Side-chain requirements of a minibinder against ZinT

The surface that the binder covers on the bacterial metal-binding protein ZinT has two parts: an extended strand at the N-terminus of the target sequence, and a neighbouring patch of aromatic, histidine and charged residues on the folded body. The 72-residue minibinder pairs its first strand with the target strand, rests its helix against it, and reaches the patch with its second and third strands and the loop between them. All structures and binding outcomes described here are computed, and none has been tested by experiment.

The target sequence is: MNIRTSTNTNIRMSTQSVKDRALTDWQGDWQSIYPLLQDGTLDAVFEHKAEHDPSKTPEAYKAYYEEGYKTTTERIVIDGDQVTFYEKNQPHTGTIAYDGYEILTYDKGNRGVRYIFKQTGEVEGVPAFIQFSDHIIAPQKSGHFHLYWGDDRAKLLEEVTHWPTYFPAAMTKDDILHDMLAH

The starting binder sequence is: SSNYLQMLEGDLNVTVVVGDKVYKVKVTRKFYEDNEDGEWVPFSVDEAGRKKAQAIMDEIAQKIIDAILRLN

Folding the sequences together gives this model.
Amino acid sequence: MNIRTSTNTNIRMSTQSVKDRALTDWQGDWQSIYPLLQDGTLDAVFEHKAEHDPSKTPEAYKAYYEEGYKTTTERIVIDGDQVTFYEKNQPHTGTIAYDGYEILTYDKGNRGVRYIFKQTGEVEGVPAFIQFSDHIIAPQKSGHFHLYWGDDRAKLLEEVTHWPTYFPAAMTKDDILHDMLAH
Amino acid sequence: SSNYLQMLEGDLNVTVVVGDKVYKVKVTRKFYEDNEDGEWVPFSVDEAGRKKAQAIMDEIAQKIIDAILRLN
């Protein structure tokens, strides 16, 4: 049997301009990943991380993501200019408007982008500010994201240990697990 | 002051020949990671980031080769 292989890889630097985004980039029905950490579904992810970077055990990775993912907000629905937070099955719906982006520089010098929205009303159970973080920096539908929320816009930008994380509600546990293992 | 991010992108071309069959696969991707602060961020564009990106593309290339060989 005659088998020949050839591979050719080019790694290049590109510069990507940060653009404003609309709330419709996060349109949808979103589930928190925290229950999947709690029920052990994500243990394979932590084992995989420890295989690729053994500076931490799988248990240490799990503890790190427990702090990160922890939330009582099990579901978020974004529809048009409205956001609904579900906490203990109680919905609270508010209207939010875009409040710009902020570029963050982390300790290692890496840069990321927060997209910031502000509640236009005063609905209890809806935060004054919410901030999206995903790997997208120009108009594009989000696949999953970290969400930061509270009443202090600037203080939220300093948060680096707690980043509740949401995936599409329609994704099964297996879909989410395979998506996370593919990264 | 600048409203941009620098990031690494990879272009991979794999050719596998099995007898008289020729398979060509092209993969293009960008590289992001969870940083130590839990944010998804682009790889650093220095040598360390380039080495990680190369290692990922090498893994992808091997998976492509293995998948093609399973077909034959």
């Amino acid at each position: 049997m005659n088998i020949r292989t050839s591979t050719n890889t080019n790694i290049r630097m590109s510069t990507q301009s940060v653009k404003d985004r609309a709330l419709t980039d996060w349109q949808g029905d979103w589930q928190s990943i925290y229950p999947l950490l709690q029920d052990g579904t994500l243990d394979a992810v932590f084992e995989h991380k420890a295989e690729h970077d053994p500076s931490k055990t799988p248990e240490a990775y799990k503890a790190y993501y427990e702090e990160g993912y922890k939330t009582t907000t099990e579901r978020i629905v974004i529809d048009g200019d409205q956001v609904t937070f579900y906490e203990k099955n109680q919905p609270h719906t508010g209207t939010i408007a875009y409040d710009g982006y902020e570029i963050l520089t982390y300790d290692k010098g890496n840069r990321g982008v927060r997209y910031i929205f502000k509640q236009t009303g005063e609905v209890e159970g809806v935060p004054a500010f919410i901030q999206f973080s995903d790997h997208i920096i120009a108009p594009q539908k989000s696949g999953h994201f970290h969400l930061y929320w509270g009443d202090d816009r600037a203080k939220l930008l300093e948060e680096v240990t707690h980043w509740p994380t949401y995936f599409p509600a329609a994704m099964t546990k297996d879909d989410i697990l395979h998506d996370m293992l593919a990264h | 002051s600048s409203n941009y991010l620098q990031m690494l992108e990879g272009d991979l071309n794999v050719t596998v020949v099995v007898g008289d069959k020729v398979y060509k696969v092209k993969v293009t991707r960008k590289f992001y990671e969870d940083n130590e602060d839990g944010e998804w961020v682009p790889f650093s564009v220095d040598e360390a980031g380039r080495k990680k990106a190369q290692a990922i593309m090498d893994e992808i290339a091997q998976k492509i080769i293995d998948a093609i060989l399973r077909l034959n």

Each candidate is made by editing the template, meaning the best binder so far, which is initially the starting design.

If N3D and V17T are made together, the binder is predicted to bind the target better. In the binder's opening loop, Asp3 keeps the asparagine's hydrogen bonds to target Val18 and Tyr101 and adds packing against both and against target Ile103. In the first strand, Thr17 meets target Arg4 just as valine did. The contacts point towards position 3, although neither edit is tested alone. Both enter the template.

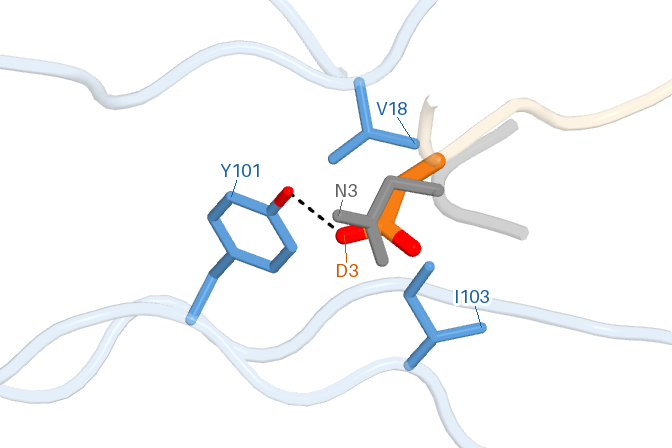
N3D beside target Val18, Tyr101 and Ile103, with the old side chain in gray, the new one in orange and target residues in blue. Throughout, dashed lines are the polar contacts of just the one model drawn; the description keeps to bonds found in a majority of the models.

For E9D, Y32M and E39D, the predicted outcome is a large loss of affinity. In the template, binder Glu9 and Glu39 form salt bridges with target Arg12 and Arg114, respectively, and hydrogen bond to nearby hydroxyl groups, while binder Tyr32 lies against target His135. The shorter aspartates may fail to reach their partners, but the candidate cannot be placed reliably on the target, so the cause is uncertain. The template is unchanged.

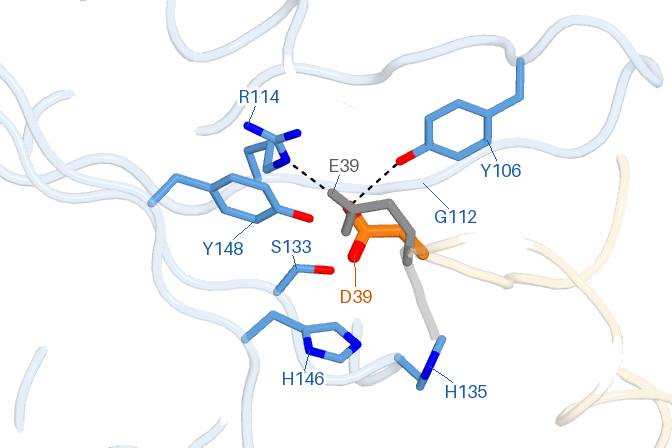
E39D among target Tyr106, Arg114, Ser133, His135, His146 and Tyr148.

Predicted binding after D3Y and L5D deteriorates sharply. Binder Leu5, in the first strand, sits among target Ile103, Arg111, Val113 and Ile137, whereas Asp5 retains only the backbone pairing with target Gln16. Binder Tyr3 also loses the aspartate's contacts with target Val18, Tyr101 and Ile103. A carboxylate is probably costly in the largely nonpolar site around position 5, though either edit could contribute. Neither is kept.

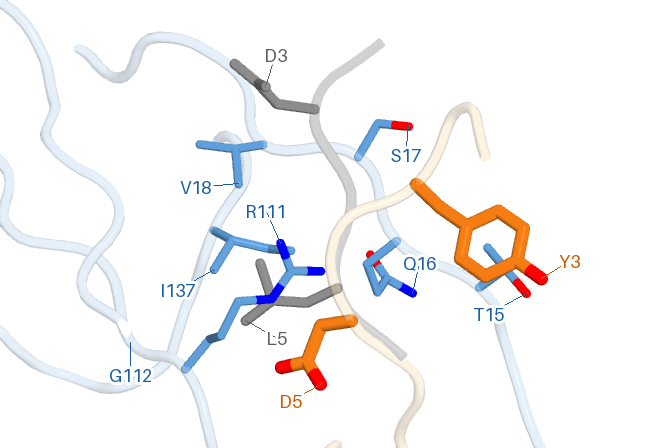
L5D and D3Y near target Gln16, Ser17, Val18, Arg111 and Ile137.

In the candidate carrying E9F and E59Q, predicted recognition of the target is far poorer than in the template. Phenylalanine can supply neither the salt bridge from binder Glu9 to target Arg12 nor its hydrogen bond to target Ser14. The helix edit neutralises a side chain that hydrogen bonds to target His52. No dependable model of the complex emerges to distinguish these effects, and both edits are dropped.

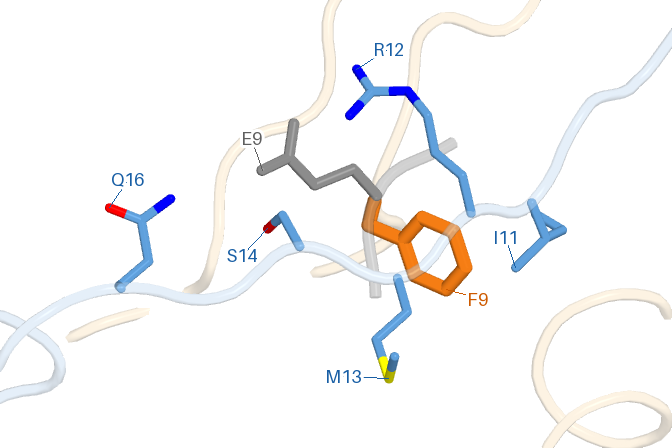
E9F, laid onto the template's pose, with target Ile11, Arg12, Met13, Ser14 and Gln16.

The computed effect of M7Y is to improve target engagement. This first-strand position keeps its backbone pairing with target Ser14, while its side-chain packing moves from target Gln16 to Ser14. A broad aromatic ring may cover the paired strands better than flexible methionine, although contacts elsewhere also shift. The gain belongs to this single edit, and Tyr7 joins the template.

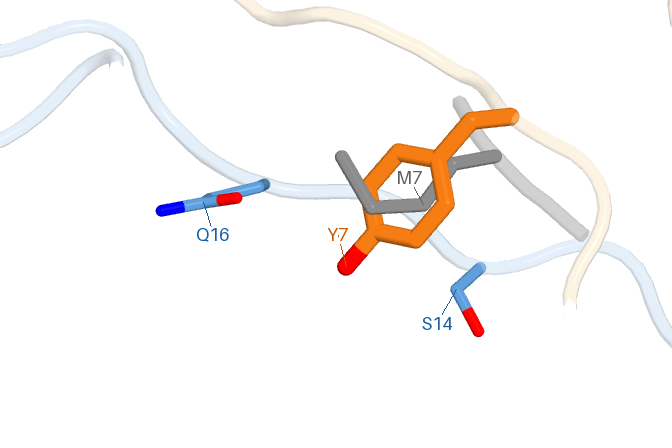
M7Y with target Ser14 and Gln16.

It is A53I with L69Q that is evaluated next, and the result is a looser predicted binder than the template. Both positions lie in the binder's helix. Ile53 contacts target Ile11 as alanine did, but binder Phe31 loses its contact there, and Gln69 only grazes the target Ile3 that leucine covered. Crowding at one site or added polarity at the other could be responsible. The template stands.

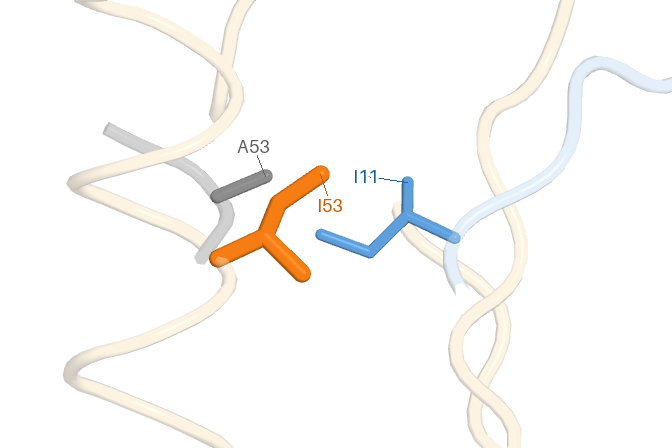
A53I next to target Ile11.

If E9W, N13D and D37A are made, the binder is expected to bind better. Binder Trp9 gives up the salt bridge to target Arg12 but still lies against that residue and hydrogen bonds to target Ser14. Binder Asp13 preserves the backbone pairing with target Asn8. In the binder's loop, Ala37 removes a negative charge close to target Asp107, contacts target Tyr106 and Val160, and forms a backbone hydrogen bond to target Trp163. Relief of repulsion is a plausible contribution, but it is not isolated. All three edits are carried forward.

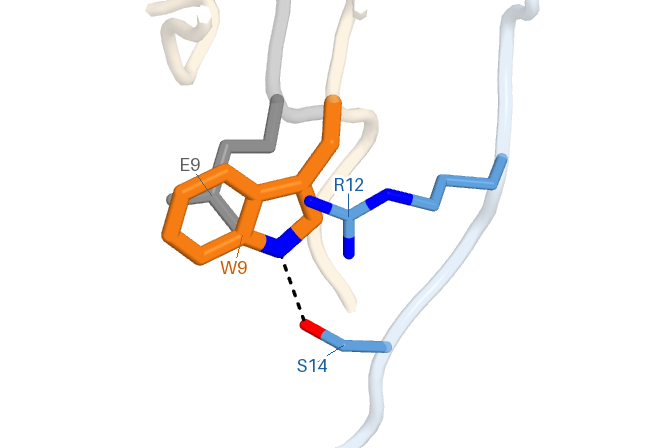
E9W with target Arg12 and Ser14.

For K30N, the prediction is a loss of affinity. Binder Lys30, in the second strand, only brushes target Gln16, and asparagine makes no lasting contact. Binder Tyr7 loses its packing against target Ile137, which suggests an indirect effect, but the local contacts do not explain the result. Lysine is retained.

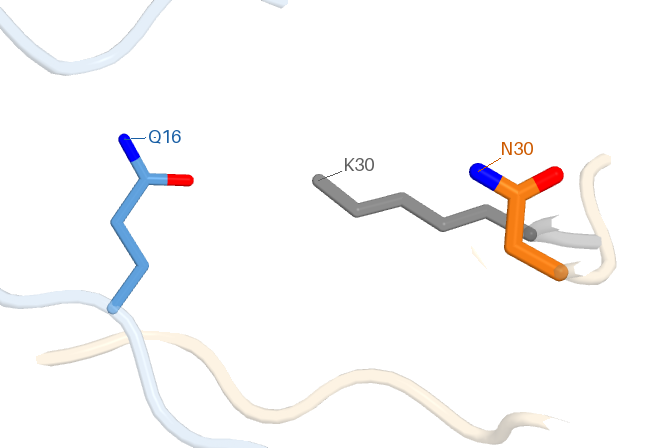
K30N near target Gln16.

Modelled binding after Y7T deteriorates greatly. In the current template, Tyr7 rests on target Gln16 and Ile137, linking the target's N-terminal strand with its folded body. Threonine keeps the backbone pairing with target Ser14 but loses both side-chain contacts. Although well suited to strands, it is probably too short here, and the template keeps tyrosine.

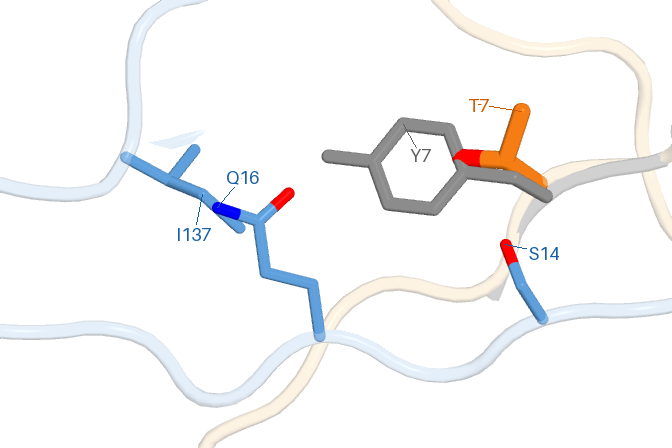
Y7T with target Ser14, Gln16 and Ile137.

With L8P and D13Q, recognition of the target is predicted to be far poorer than in the template. Binder Leu8 and Pro8 both make only glancing contact around target Arg12 and Met13, and binder Gln13 still pairs with target Asn8. Proline lacks an amide hydrogen and restricts the backbone, so distortion of the first strand is a reasonable inference, though an effect of Gln13 cannot be excluded. Both edits are set aside.

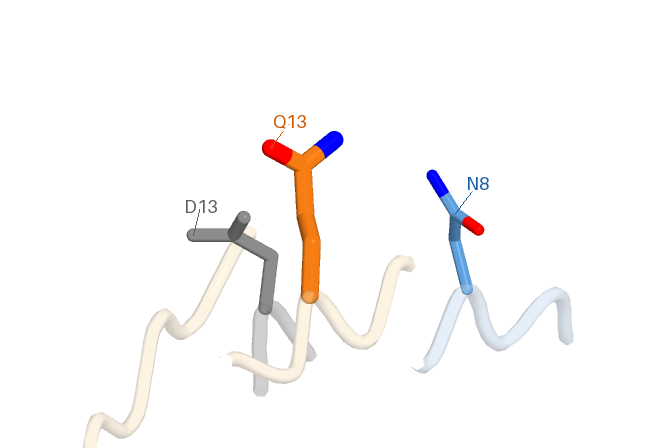
D13Q opposite target Asn8.

The combined effect of L5Y and E33Y is a large reduction in computed target engagement. Binder Tyr5 keeps the leucine's contacts with target Arg111, Val113 and Ile137 and adds target Val18. In the second strand, Tyr33 loses the glutamate's marginal contact with target Asn110, and the salt bridge from binder Asp34 to target Lys49 disappears. Either ring may displace neighbouring parts of the interface, so added local contact need not be an advantage. Neither is adopted.

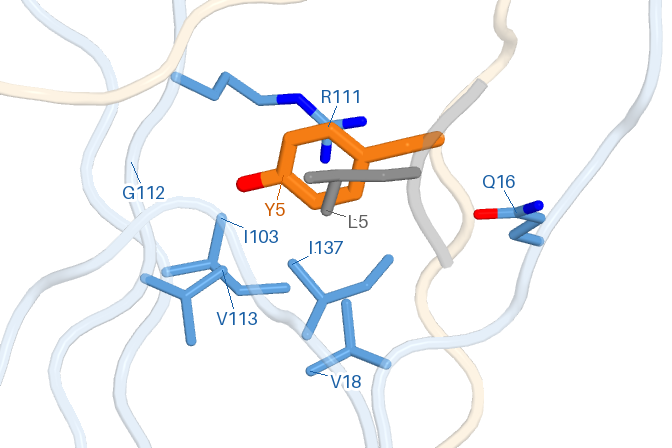
L5Y among target Gln16, Val18, Ile103, Arg111, Val113 and Ile137.

The pair W9T and D34Y is evaluated next, and it gives a looser predicted binder than the template. Binder Thr9 still contacts target Arg12 but lacks the tryptophan's hydrogen bond to target Ser14. Binder Tyr34 replaces the salt bridge to target Lys49 with faint contact. Each edit removes a polar interaction, and either loss might account for the outcome. The template remains as it was.

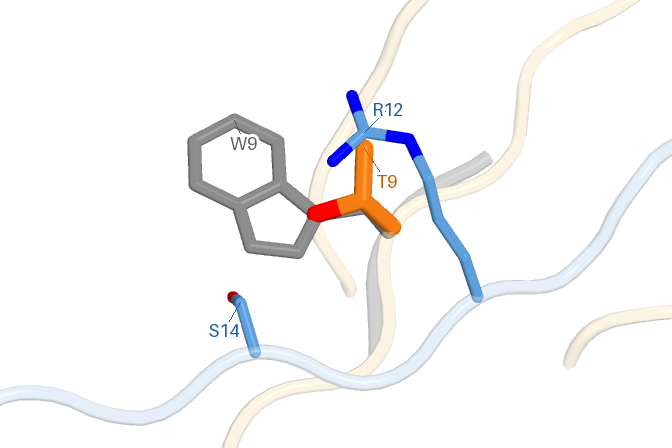
W9T with target Arg12 and Ser14.

If K30F is made, the binder is predicted to bind far worse. Like asparagine, phenylalanine loses the lysine's light touch on target Gln16, and binder Tyr7 again parts from target Ile137. Lysine may help to position the first strand or support the binder's fold, but the size of the loss is not evident from its contacts. The edit is discarded.

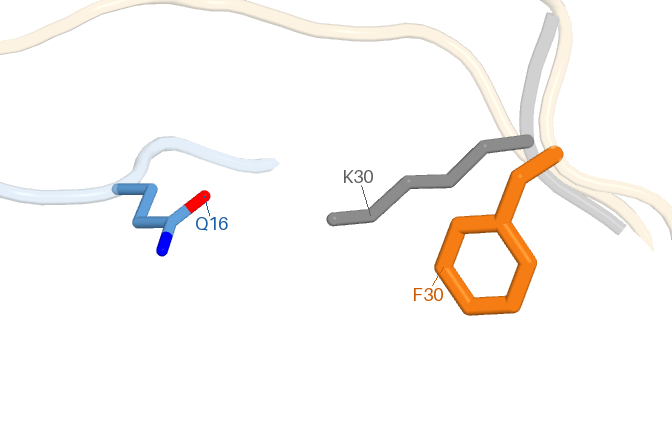
K30F near target Gln16.

For V16I, the predicted outcome is essentially no change in affinity. Both side chains lie against target Thr5 from the binder's first strand. Both are nonpolar and β-branched, and the extra carbon appears to be tolerated without benefit. The template keeps valine.

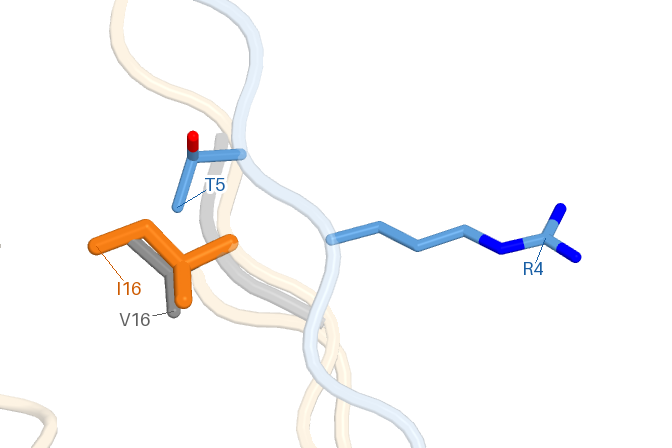
V16I beside target Arg4 and Thr5.

Predicted binding after T17D remains comparable. Binder Asp17 keeps the backbone pairing with target Arg4 and adds a salt bridge to it. The attraction may be offset by the cost of removing water from the charges, or by aspartate's weaker preference for strands. Threonine stays in the template.

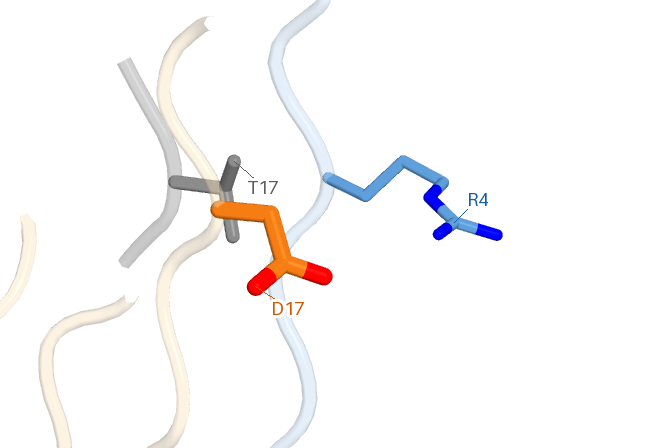
T17D opposite target Arg4.

In the candidate with Y32E and P42A, modelled recognition is poorer than in the template. Binder Glu32, in the second strand, largely loses the tyrosine's packing against target His135. In the third strand, Ala42 preserves the backbone hydrogen bond to target Asn110 but is more flexible than proline. Lost aromatic contact or lost rigidity could explain the decline, and neither edit is kept.

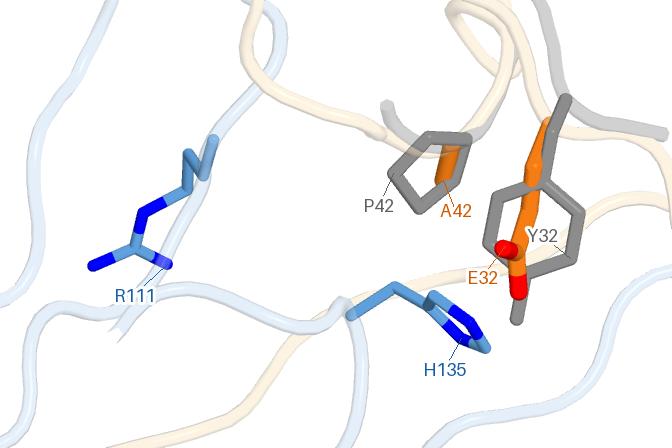
P42A and Y32E with target Arg111 and His135.

The best design overall carries N3D, M7Y, E9W, N13D, V17T and D37A. It is predicted to bind far better than the starting design, and its interface is modelled with confidence.

Its sequence is: SSDYLQYLWGDLDVTVTVGDKVYKVKVTRKFYEDNEAGEWVPFSVDEAGRKKAQAIMDEIAQKIIDAILRLN

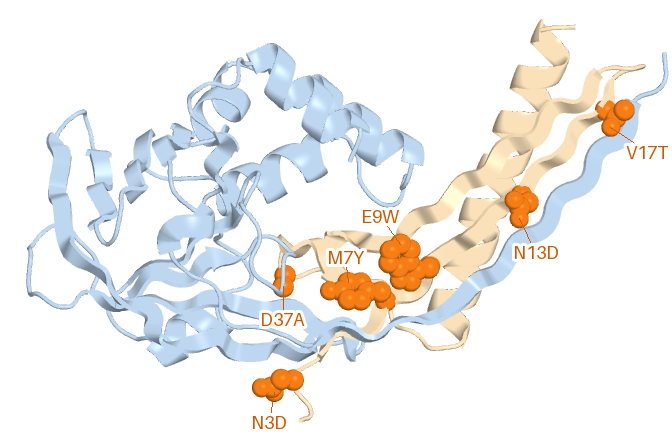
The whole final complex, with the target in pale blue, the binder in pale orange and the side chains that differ from the start as orange spheres.

Against ZinT, the predictions favor a binder with an unbroken first strand, paired through its backbone with the target from Asn2 to Val18. Along this stretch of the binder, they favor leucine at position 5 in the largely nonpolar site and tyrosine at position 7, the latter supported by single edits. Binder position 9 appears to suit a side chain that both lies against target Arg12 and hydrogen bonds to target Ser14, as glutamate and tryptophan do, while aspartate at binder position 3 fits beside target Tyr101. Binder positions 16 and 17 tolerate the isoleucine and aspartate tried there without gain.

Towards the target's folded body, the favored binder has Tyr32 against target His135, Asp34 opposite target Lys49, a small neutral residue at position 37 near target Asp107, and Glu39 reaching target Ser133 and Tyr148, although these preferences all rest on combined edits. It also keeps its own Lys30 despite that residue's slight contact. The predictions argue against a short side chain at binder position 7 and, less directly, against proline within the first strand, an acid or a bulky ring at position 5, and shortened acids at positions 9 and 39.